User: A target phenylalanine, with leucine, glutamine and tyrosine side chains of the binder gathered around it, stands out at this site. The target is an SCP-2 sterol transfer family protein from an unclassified Fibrobacter, and its partner is a 94-residue minibinder.

Target: MTGTIVNCDHQKMLVFVNELSGQVGLVTINSRPYPKKGMETQLKICASDFAFLEHDSFVDCSALFVKSVADFKMLMQNGQVSLIGNLDSDTMDKVVLAAADSRHLNVFQKKFFDSAL

Starting binder: NGSAFVLRFKEYDISNETKIHEVELKGLTISVYQNGNFLAVRVYDANGKEVETLGLADRLDDDTVLVQIGDQEYKDADGKEVVLDYFEFTFKLQ

Folding the sequences together gives this model.
């Protein structure tokens, strides 16, 4: 009955985009781009610019994940989520632009990328 | 804000987690666990090996859970490269 999750001790890097309606909006940082999603949605970020990166990586601006603020805080409190760094404002501007044009995000998801908040 | 976080898939205290939902979709087993108000997602391939992808569960309301599974490239048990496309689904809490 009990499925074990011990088989995976892996990590995923996430970028906090915004909070809207009690939910945090998150995008992933991946080691490789997803060309099927259109390369315009895959923003390269360089390890030379960000100390938390071990290698050049890509922000996937074609998918937005949500988690309630309360649950996200609990994940931070129990150590499952840790702050590891920040993207600079110029890089975040590029994330916002890439997401704004994405055909893979609906209008509500795109609101998380609204810089006017 | 641009704050970057790492999410660790490492299990905390499995004795407090209850499996509340499990589905087979796209050749994967997706299991959702509950510990109090916290919901966790684990994804397994056809051989029972955990797939290294982002899985998040969150309540849309008192009775409905949204599950989101992210894009991922991984090698299956035969060594074949597989691309998992993003997908989502909902289920009702019992």

How are variants of this binder judged?

Advisor: Each is compared with the baseline, the best design so far. All structures and binding outcomes here are computed predictions, not measurements.

User: What happens with arginine in place of Lys19, glycine in place of Leu54 and serine in place of Asp58?

Advisor: The combination is predicted to be deleterious. In the baseline, Leu54 rests against target Lys12, Leu14 and Phe65, Asp58 hydrogen-bonds to target Ser68, and Lys19 has no lasting contact. The variant cannot be placed reliably, so lost packing and hydrogen bonds are only a likely explanation.

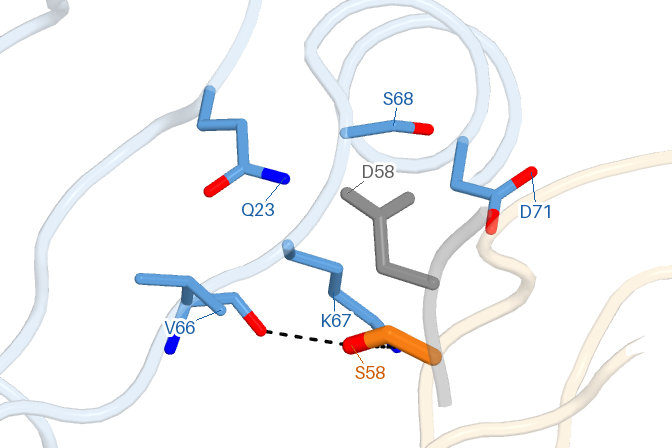
Serine in place of Asp58 near target Lys67, Ser68 and Asp71, with the old side chain gray, the new one orange and target residues blue. Each close-up shows one of several predicted models, with close polar atoms joined by dashes; the text counts only contacts that most of the models share.

User: And glycine in place of Ala4?

Advisor: That is predicted to be neutral, so the baseline stays. Ala4 only grazes the target, while Gly4 makes backbone hydrogen bonds with target Phe16 and Leu87. The methyl group seems dispensable.

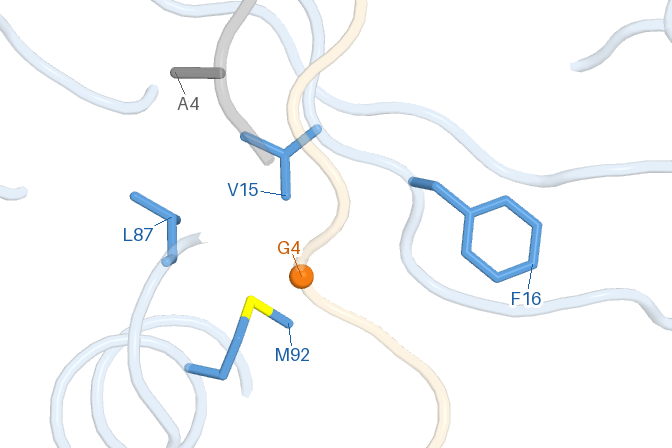
Glycine in place of Ala4, beside target Phe16 and Leu87.

User: What about serine in place of both Gly2 and Ala4, with lysine in place of Tyr44?

Advisor: The modelled interaction hardly changes. Ser4 adds hydrogen bonds to target Phe16, Asn86 and Leu87, while positions 2 and 44 make little or no contact. Losses elsewhere, at target Leu14 and Tyr34, may offset the gain.

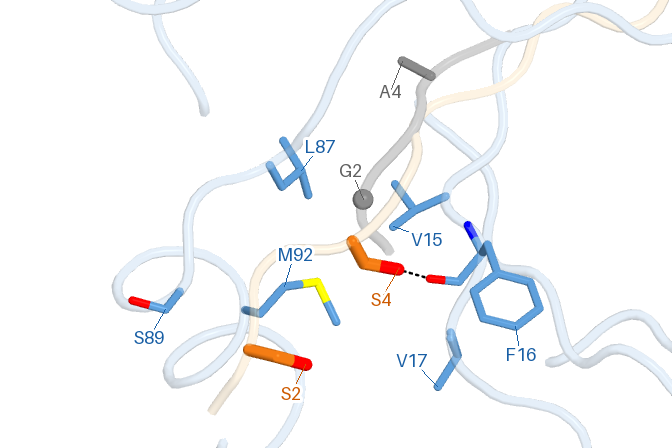
Serine in place of Gly2 and Ala4, near target Phe16, Leu87 and Met92.

User: Arginine in place of Tyr33, aspartate in place of Glu50 and methionine in place of Gln68?

Advisor: This variant is expected to be a much weaker binder, and its position on the target is uncertain. Tyr33 and Glu50 make little or no contact in the baseline, but Gln68 hydrogen-bonds to the backbone of target Leu64 and Val66. Methionine lacks the amide for that, a plausible cause, though the mutations are not separated.

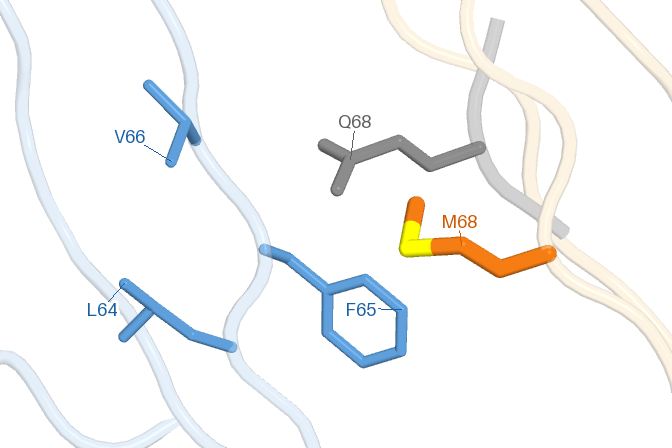
Methionine in place of Gln68, by target Leu64, Phe65 and Val66.

User: How about glycine in place of Tyr33, lysine in place of Gln68 and alanine in place of Glu73?

Advisor: Together they are predicted to destabilize the complex severely, leaving no dependable pose. Lysine cannot both donate and accept hydrogen bonds as Gln68 does, alanine gives up Glu73's salt bridge to target Arg32, and glycine may loosen a binder strand. Any of these could contribute.

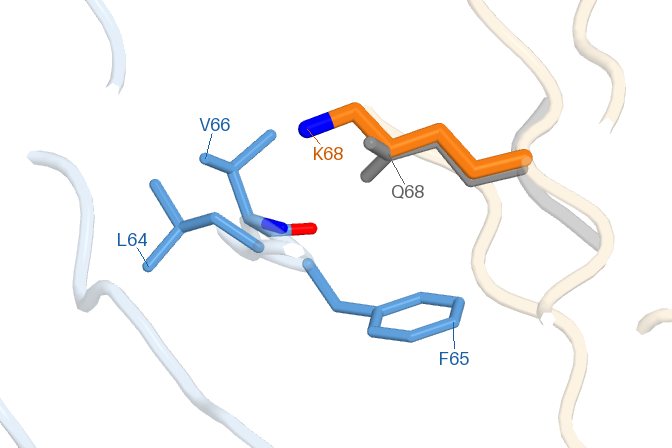
Lysine in place of Gln68, overlaid on the baseline pose by target Leu64, Phe65 and Val66.

User: What does tyrosine in place of Leu54 do?

Advisor: The modelled interaction gets weaker. Tyrosine keeps leucine's contacts with target Lys12, Leu14 and Phe65 and also reaches Thr28, so contacts alone do not explain it. Perhaps this patch suits a smaller, purely nonpolar side chain.

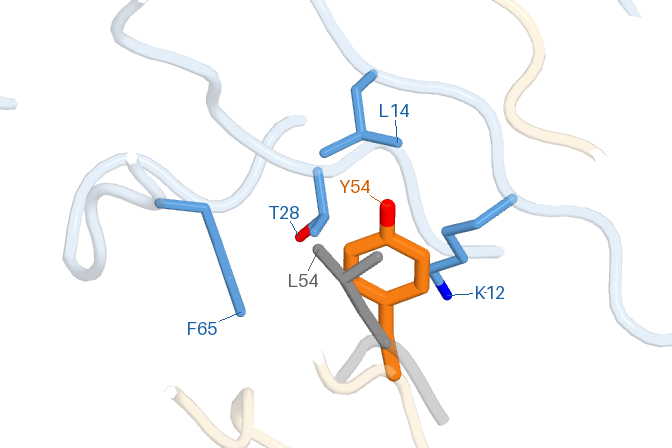
Tyrosine in place of Leu54, among target Lys12, Leu14, Thr28 and Phe65.

User: And histidine in place of Gln68, alone?

Advisor: It is predicted to be very harmful, and no reliable complex emerges. Histidine can form hydrogen bonds, but its ring probably cannot match the reach and geometry of glutamine's amide at the backbone of target Leu64 and Val66.

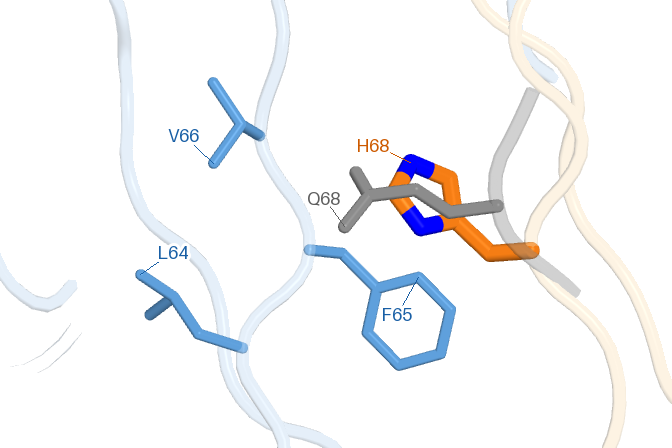
Histidine in place of Gln68, next to target Leu64, Phe65 and Val66.

User: Valine in place of Gln68?

Advisor: That is predicted to be strongly deleterious, again without a trustworthy pose. Valine's short, nonpolar side chain cannot hydrogen-bond to the target backbone. Alongside methionine, lysine and histidine, it suggests that the amide itself matters.

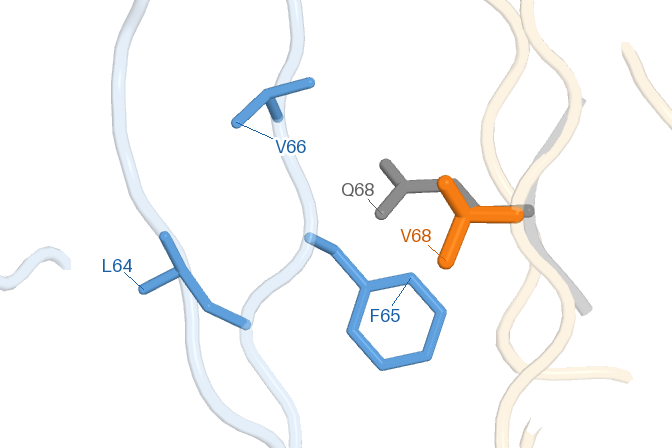
Valine in place of Gln68, overlaid on the baseline pose near target Leu64, Phe65 and Val66.

User: What about glutamate in place of Arg8?

Advisor: The charge reversal is predicted to be harmless, though it is not kept. Both residues lie against target Gln11, and Glu8 also touches target Ile84 and pairs with the backbone of Ser82. Charge appears to matter little here.

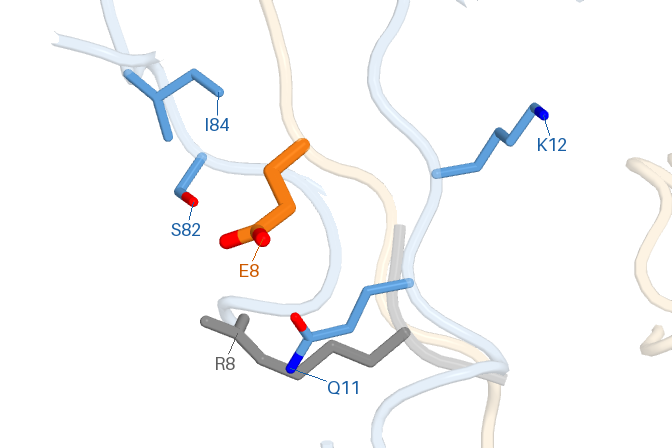
Glutamate in place of Arg8, with target Gln11, Ser82 and Ile84.

User: Phenylalanine in place of Lys19?

Advisor: This mutation is predicted to be neutral. Neither side chain holds a contact with the target, which probably explains why. The starting design remains the baseline.

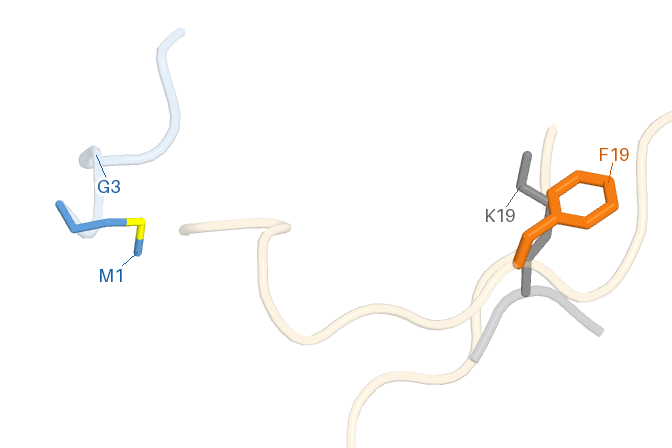
Phenylalanine in place of Lys19, shown with target Met1 and Gly3.

User: How does leucine in place of Asp85 fare?

Advisor: It is predicted to be beneficial and becomes part of the baseline. Asp85 merely brushes target Lys36, whereas leucine settles against target Lys37. Lysine has a long hydrocarbon stem, which may offer leucine more than its charge offers a loosely placed aspartate.

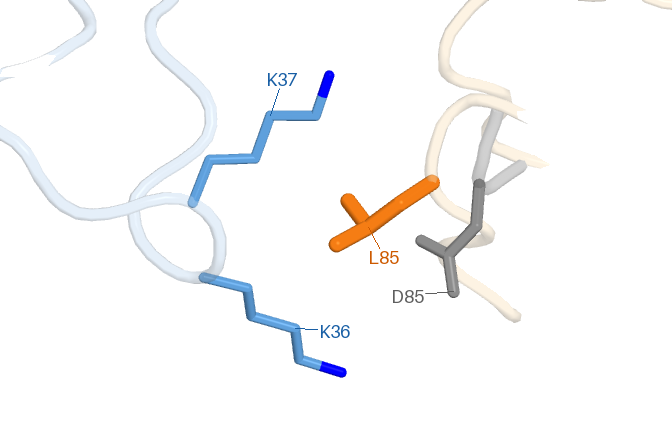
Leucine in place of Asp85, beside target Lys36 and Lys37.

User: Aspartate in place of Asn1, arginine in place of Phe5 and aspartate in place of Glu88?

Advisor: This set is predicted to destabilize the complex. Asn1's hydrogen bonds to target Asp93 disappear, possibly because the two aspartates repel. Arg5 keeps the backbone bond to target Phe16 but brings charge against nonpolar Phe16 and Leu83. Position 88 has almost no contact to lose, and no mutation can be singled out.

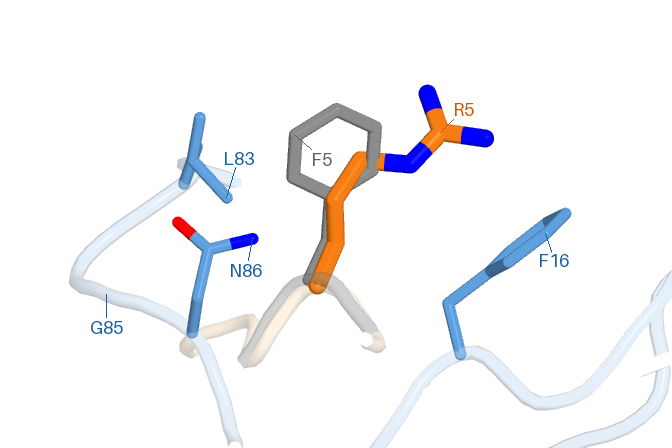
Arginine in place of Phe5, near target Phe16 and Leu83.

User: What happens with phenylalanine in place of Glu73?

Advisor: The modelled interaction gets much stronger, and this variant is the new baseline. Glu73 pairs with target Arg32 in the starting design but has no stable partner in the Leu85 baseline. Phenylalanine lies against target Arg32 and Tyr34, whose flat guanidinium group and aromatic ring probably make good surfaces for another ring.

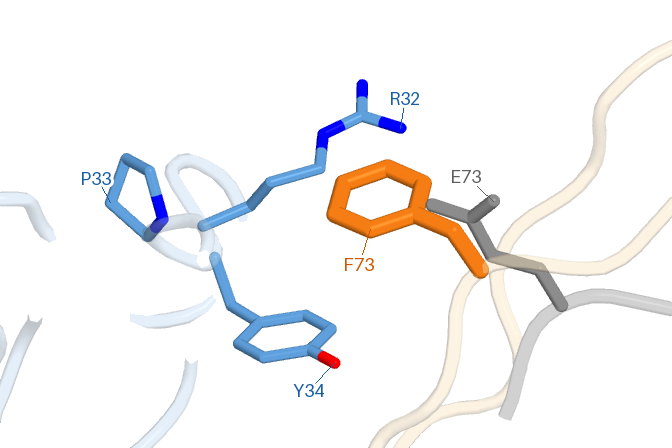
Phenylalanine in place of Glu73, by target Arg32, Pro33 and Tyr34.

User: Isoleucine in place of Val6, with aspartate in place of both Leu54 and Glu81?

Advisor: That variant is expected to be a far weaker binder. It has no reliable pose, so the baseline offers the only clues. Val6 fits among target Ile29, Phe52, Ile84 and Leu87, where isoleucine may be crowded. Asp54 would put charge beside target Phe65, and the shorter Asp81 might miss the salt bridge to target Arg32.

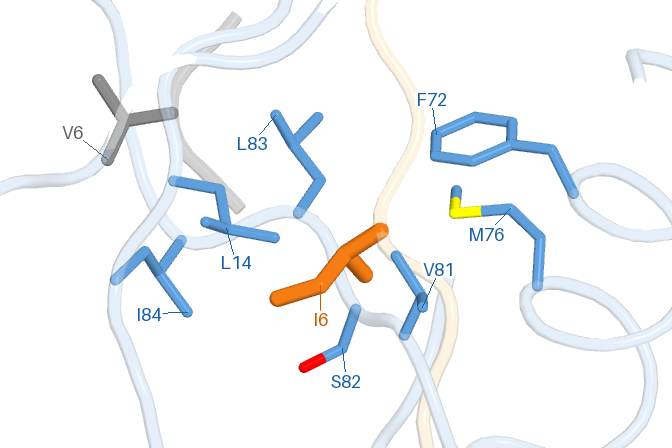
Isoleucine in place of Val6, overlaid on the baseline pose with target Leu14, Phe72, Leu83 and Ile84.

User: Lysine in place of Arg59, leucine in place of Gln72 and glutamate in place of Phe73?

Advisor: These are predicted to be harmful. Positions 59 and 72 make little or no contact either way. Glu73 forms a salt bridge to target Arg32, but binder Glu81 loses its own, and the ring's packing is gone. This fits a preference for phenylalanine at position 73.

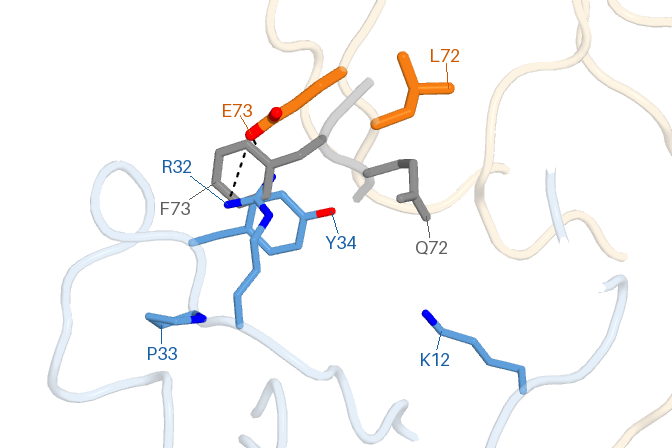
Glutamate in place of Phe73 and leucine in place of Gln72, near target Arg32 and Tyr34.

User: And histidine in place of the binder's Asp71?

Advisor: It is predicted to be neutral and is not carried forward. Aspartate forms a salt bridge with target Lys37 but sits near the like charge of target Asp60. Histidine gives up the bridge and hydrogen-bonds to target Asp60 and Ser62, apparently an even trade.

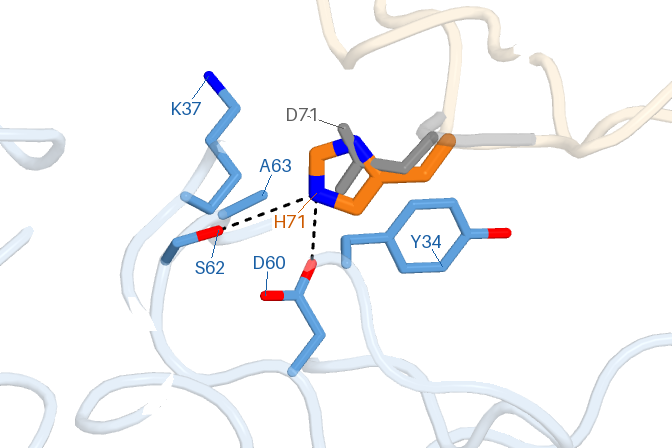
Histidine in place of binder Asp71, among target Tyr34, Lys37, Asp60 and Ser62.

User: What about arginine in place of Val83?

Advisor: The modelled interaction gets far weaker. Valine touches target Tyr34 and Lys36, while arginine keeps only Tyr34, and binder Asn1 loses its bonds to target Asp93. Added bulk and positive charge near target Lys36 and Lys37 are plausible causes.

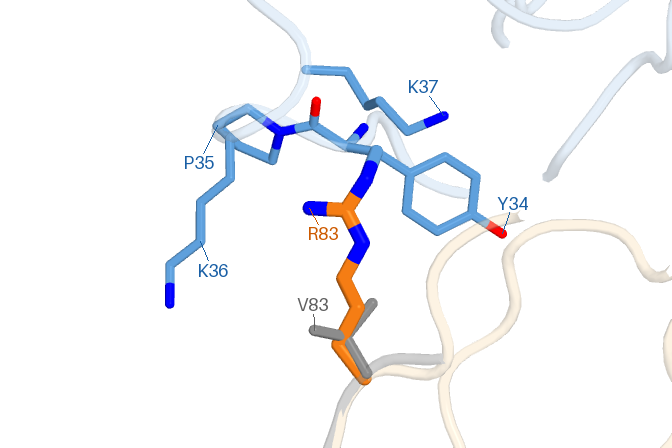
Arginine in place of Val83, beside target Tyr34, Lys36 and Lys37.

User: Proline in place of Tyr12, serine in place of Phe38 and methionine in place of Tyr86?

Advisor: The trio is predicted to be deleterious. Ser38 trades packing against target Met74 and Leu75 for a hydrogen bond to Gln80, and Pro12 also lets go of Leu75. Met86 still meets target Ala63 and Phe65, but binder Gln68 loses its bond to target Leu64. Either the lost packing or that lost bond could be responsible.

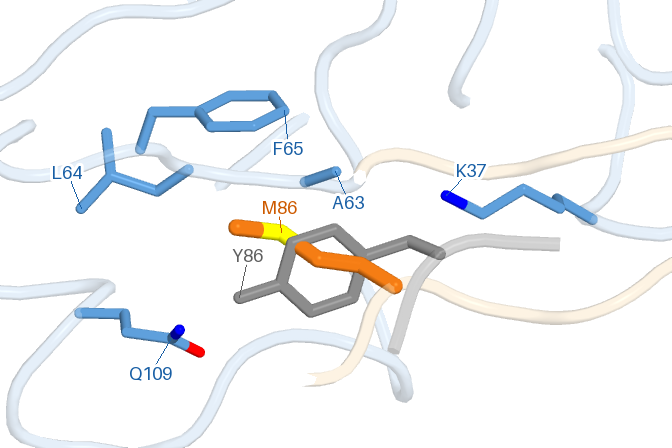
Methionine in place of Tyr86, near target Ala63, Leu64 and Phe65.

User: How about proline in place of both Phe5 and Tyr12, with tyrosine in place of Glu17?

Advisor: This combination is predicted to be helpful, and all three mutations are kept. Pro5 retains the backbone bond to target Phe16 and shifts its packing from Leu83 to Phe16. Pro12 touches target Gln80 but not Leu75, and Tyr17 only skims Gln80. Binder Phe9 gains contacts with target Leu26 and Phe72, so the first strand may sit better, though no single mutation can take the credit.

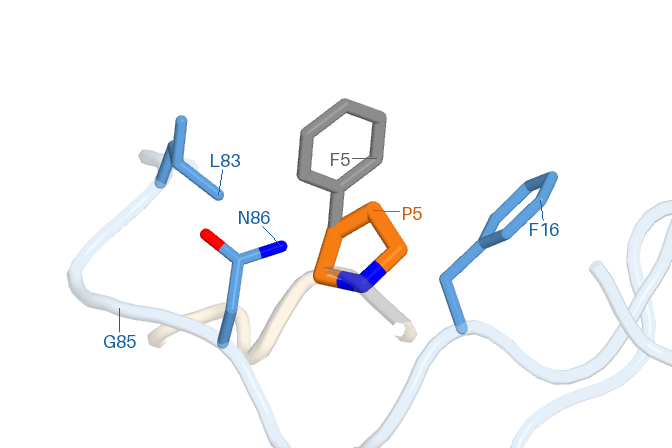
Proline in place of Phe5, by target Phe16, Leu83 and Asn86.

User: Which design comes out best overall?

Advisor: The one carrying Pro5, Pro12, Tyr17, Phe73 and Leu85. It is expected to be a much stronger binder than the start, and its interface is predicted with confidence.

Its sequence: NGSAPVLRFKEPDISNYTKIHEVELKGLTISVYQNGNFLAVRVYDANGKEVETLGLADRLDDDTVLVQIGDQFYKDADGKEVVLLYFEFTFKLQ

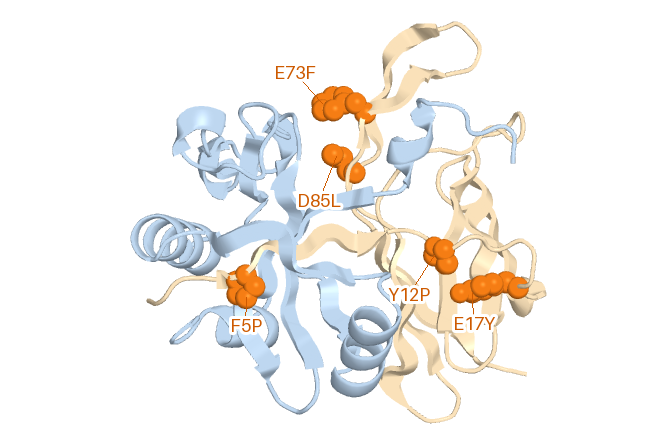
The whole final complex, with the target pale blue, the binder pale orange and side chains that differ from the start as orange spheres.

User: So what does this target want from a binder?

Advisor: The predictions favor glutamine at binder position 68, bonding to the backbone on either side of target Phe65, with Leu54 packed nearby. They also favor an aromatic ring at 73 against target Arg32 and Tyr34, and nonpolar side chains at 83 and 85 along target Tyr34, Lys36 and Lys37. The binder's first strand pairs with the target backbone and sets Val6, Leu7 and Phe9 against hydrophobic residues, while Phe38 covers target Met74 and Leu75, although no variant tests these four individually.

Binder positions 4, 8, 19 and 71 appear to tolerate the single mutations tried. The predictions argue against replacing Gln68, putting tyrosine at 54 or arginine at 83, and returning to glutamate at 73. Glycine or aspartate at 54 also looks unfavorable, but that rests only on combined mutations.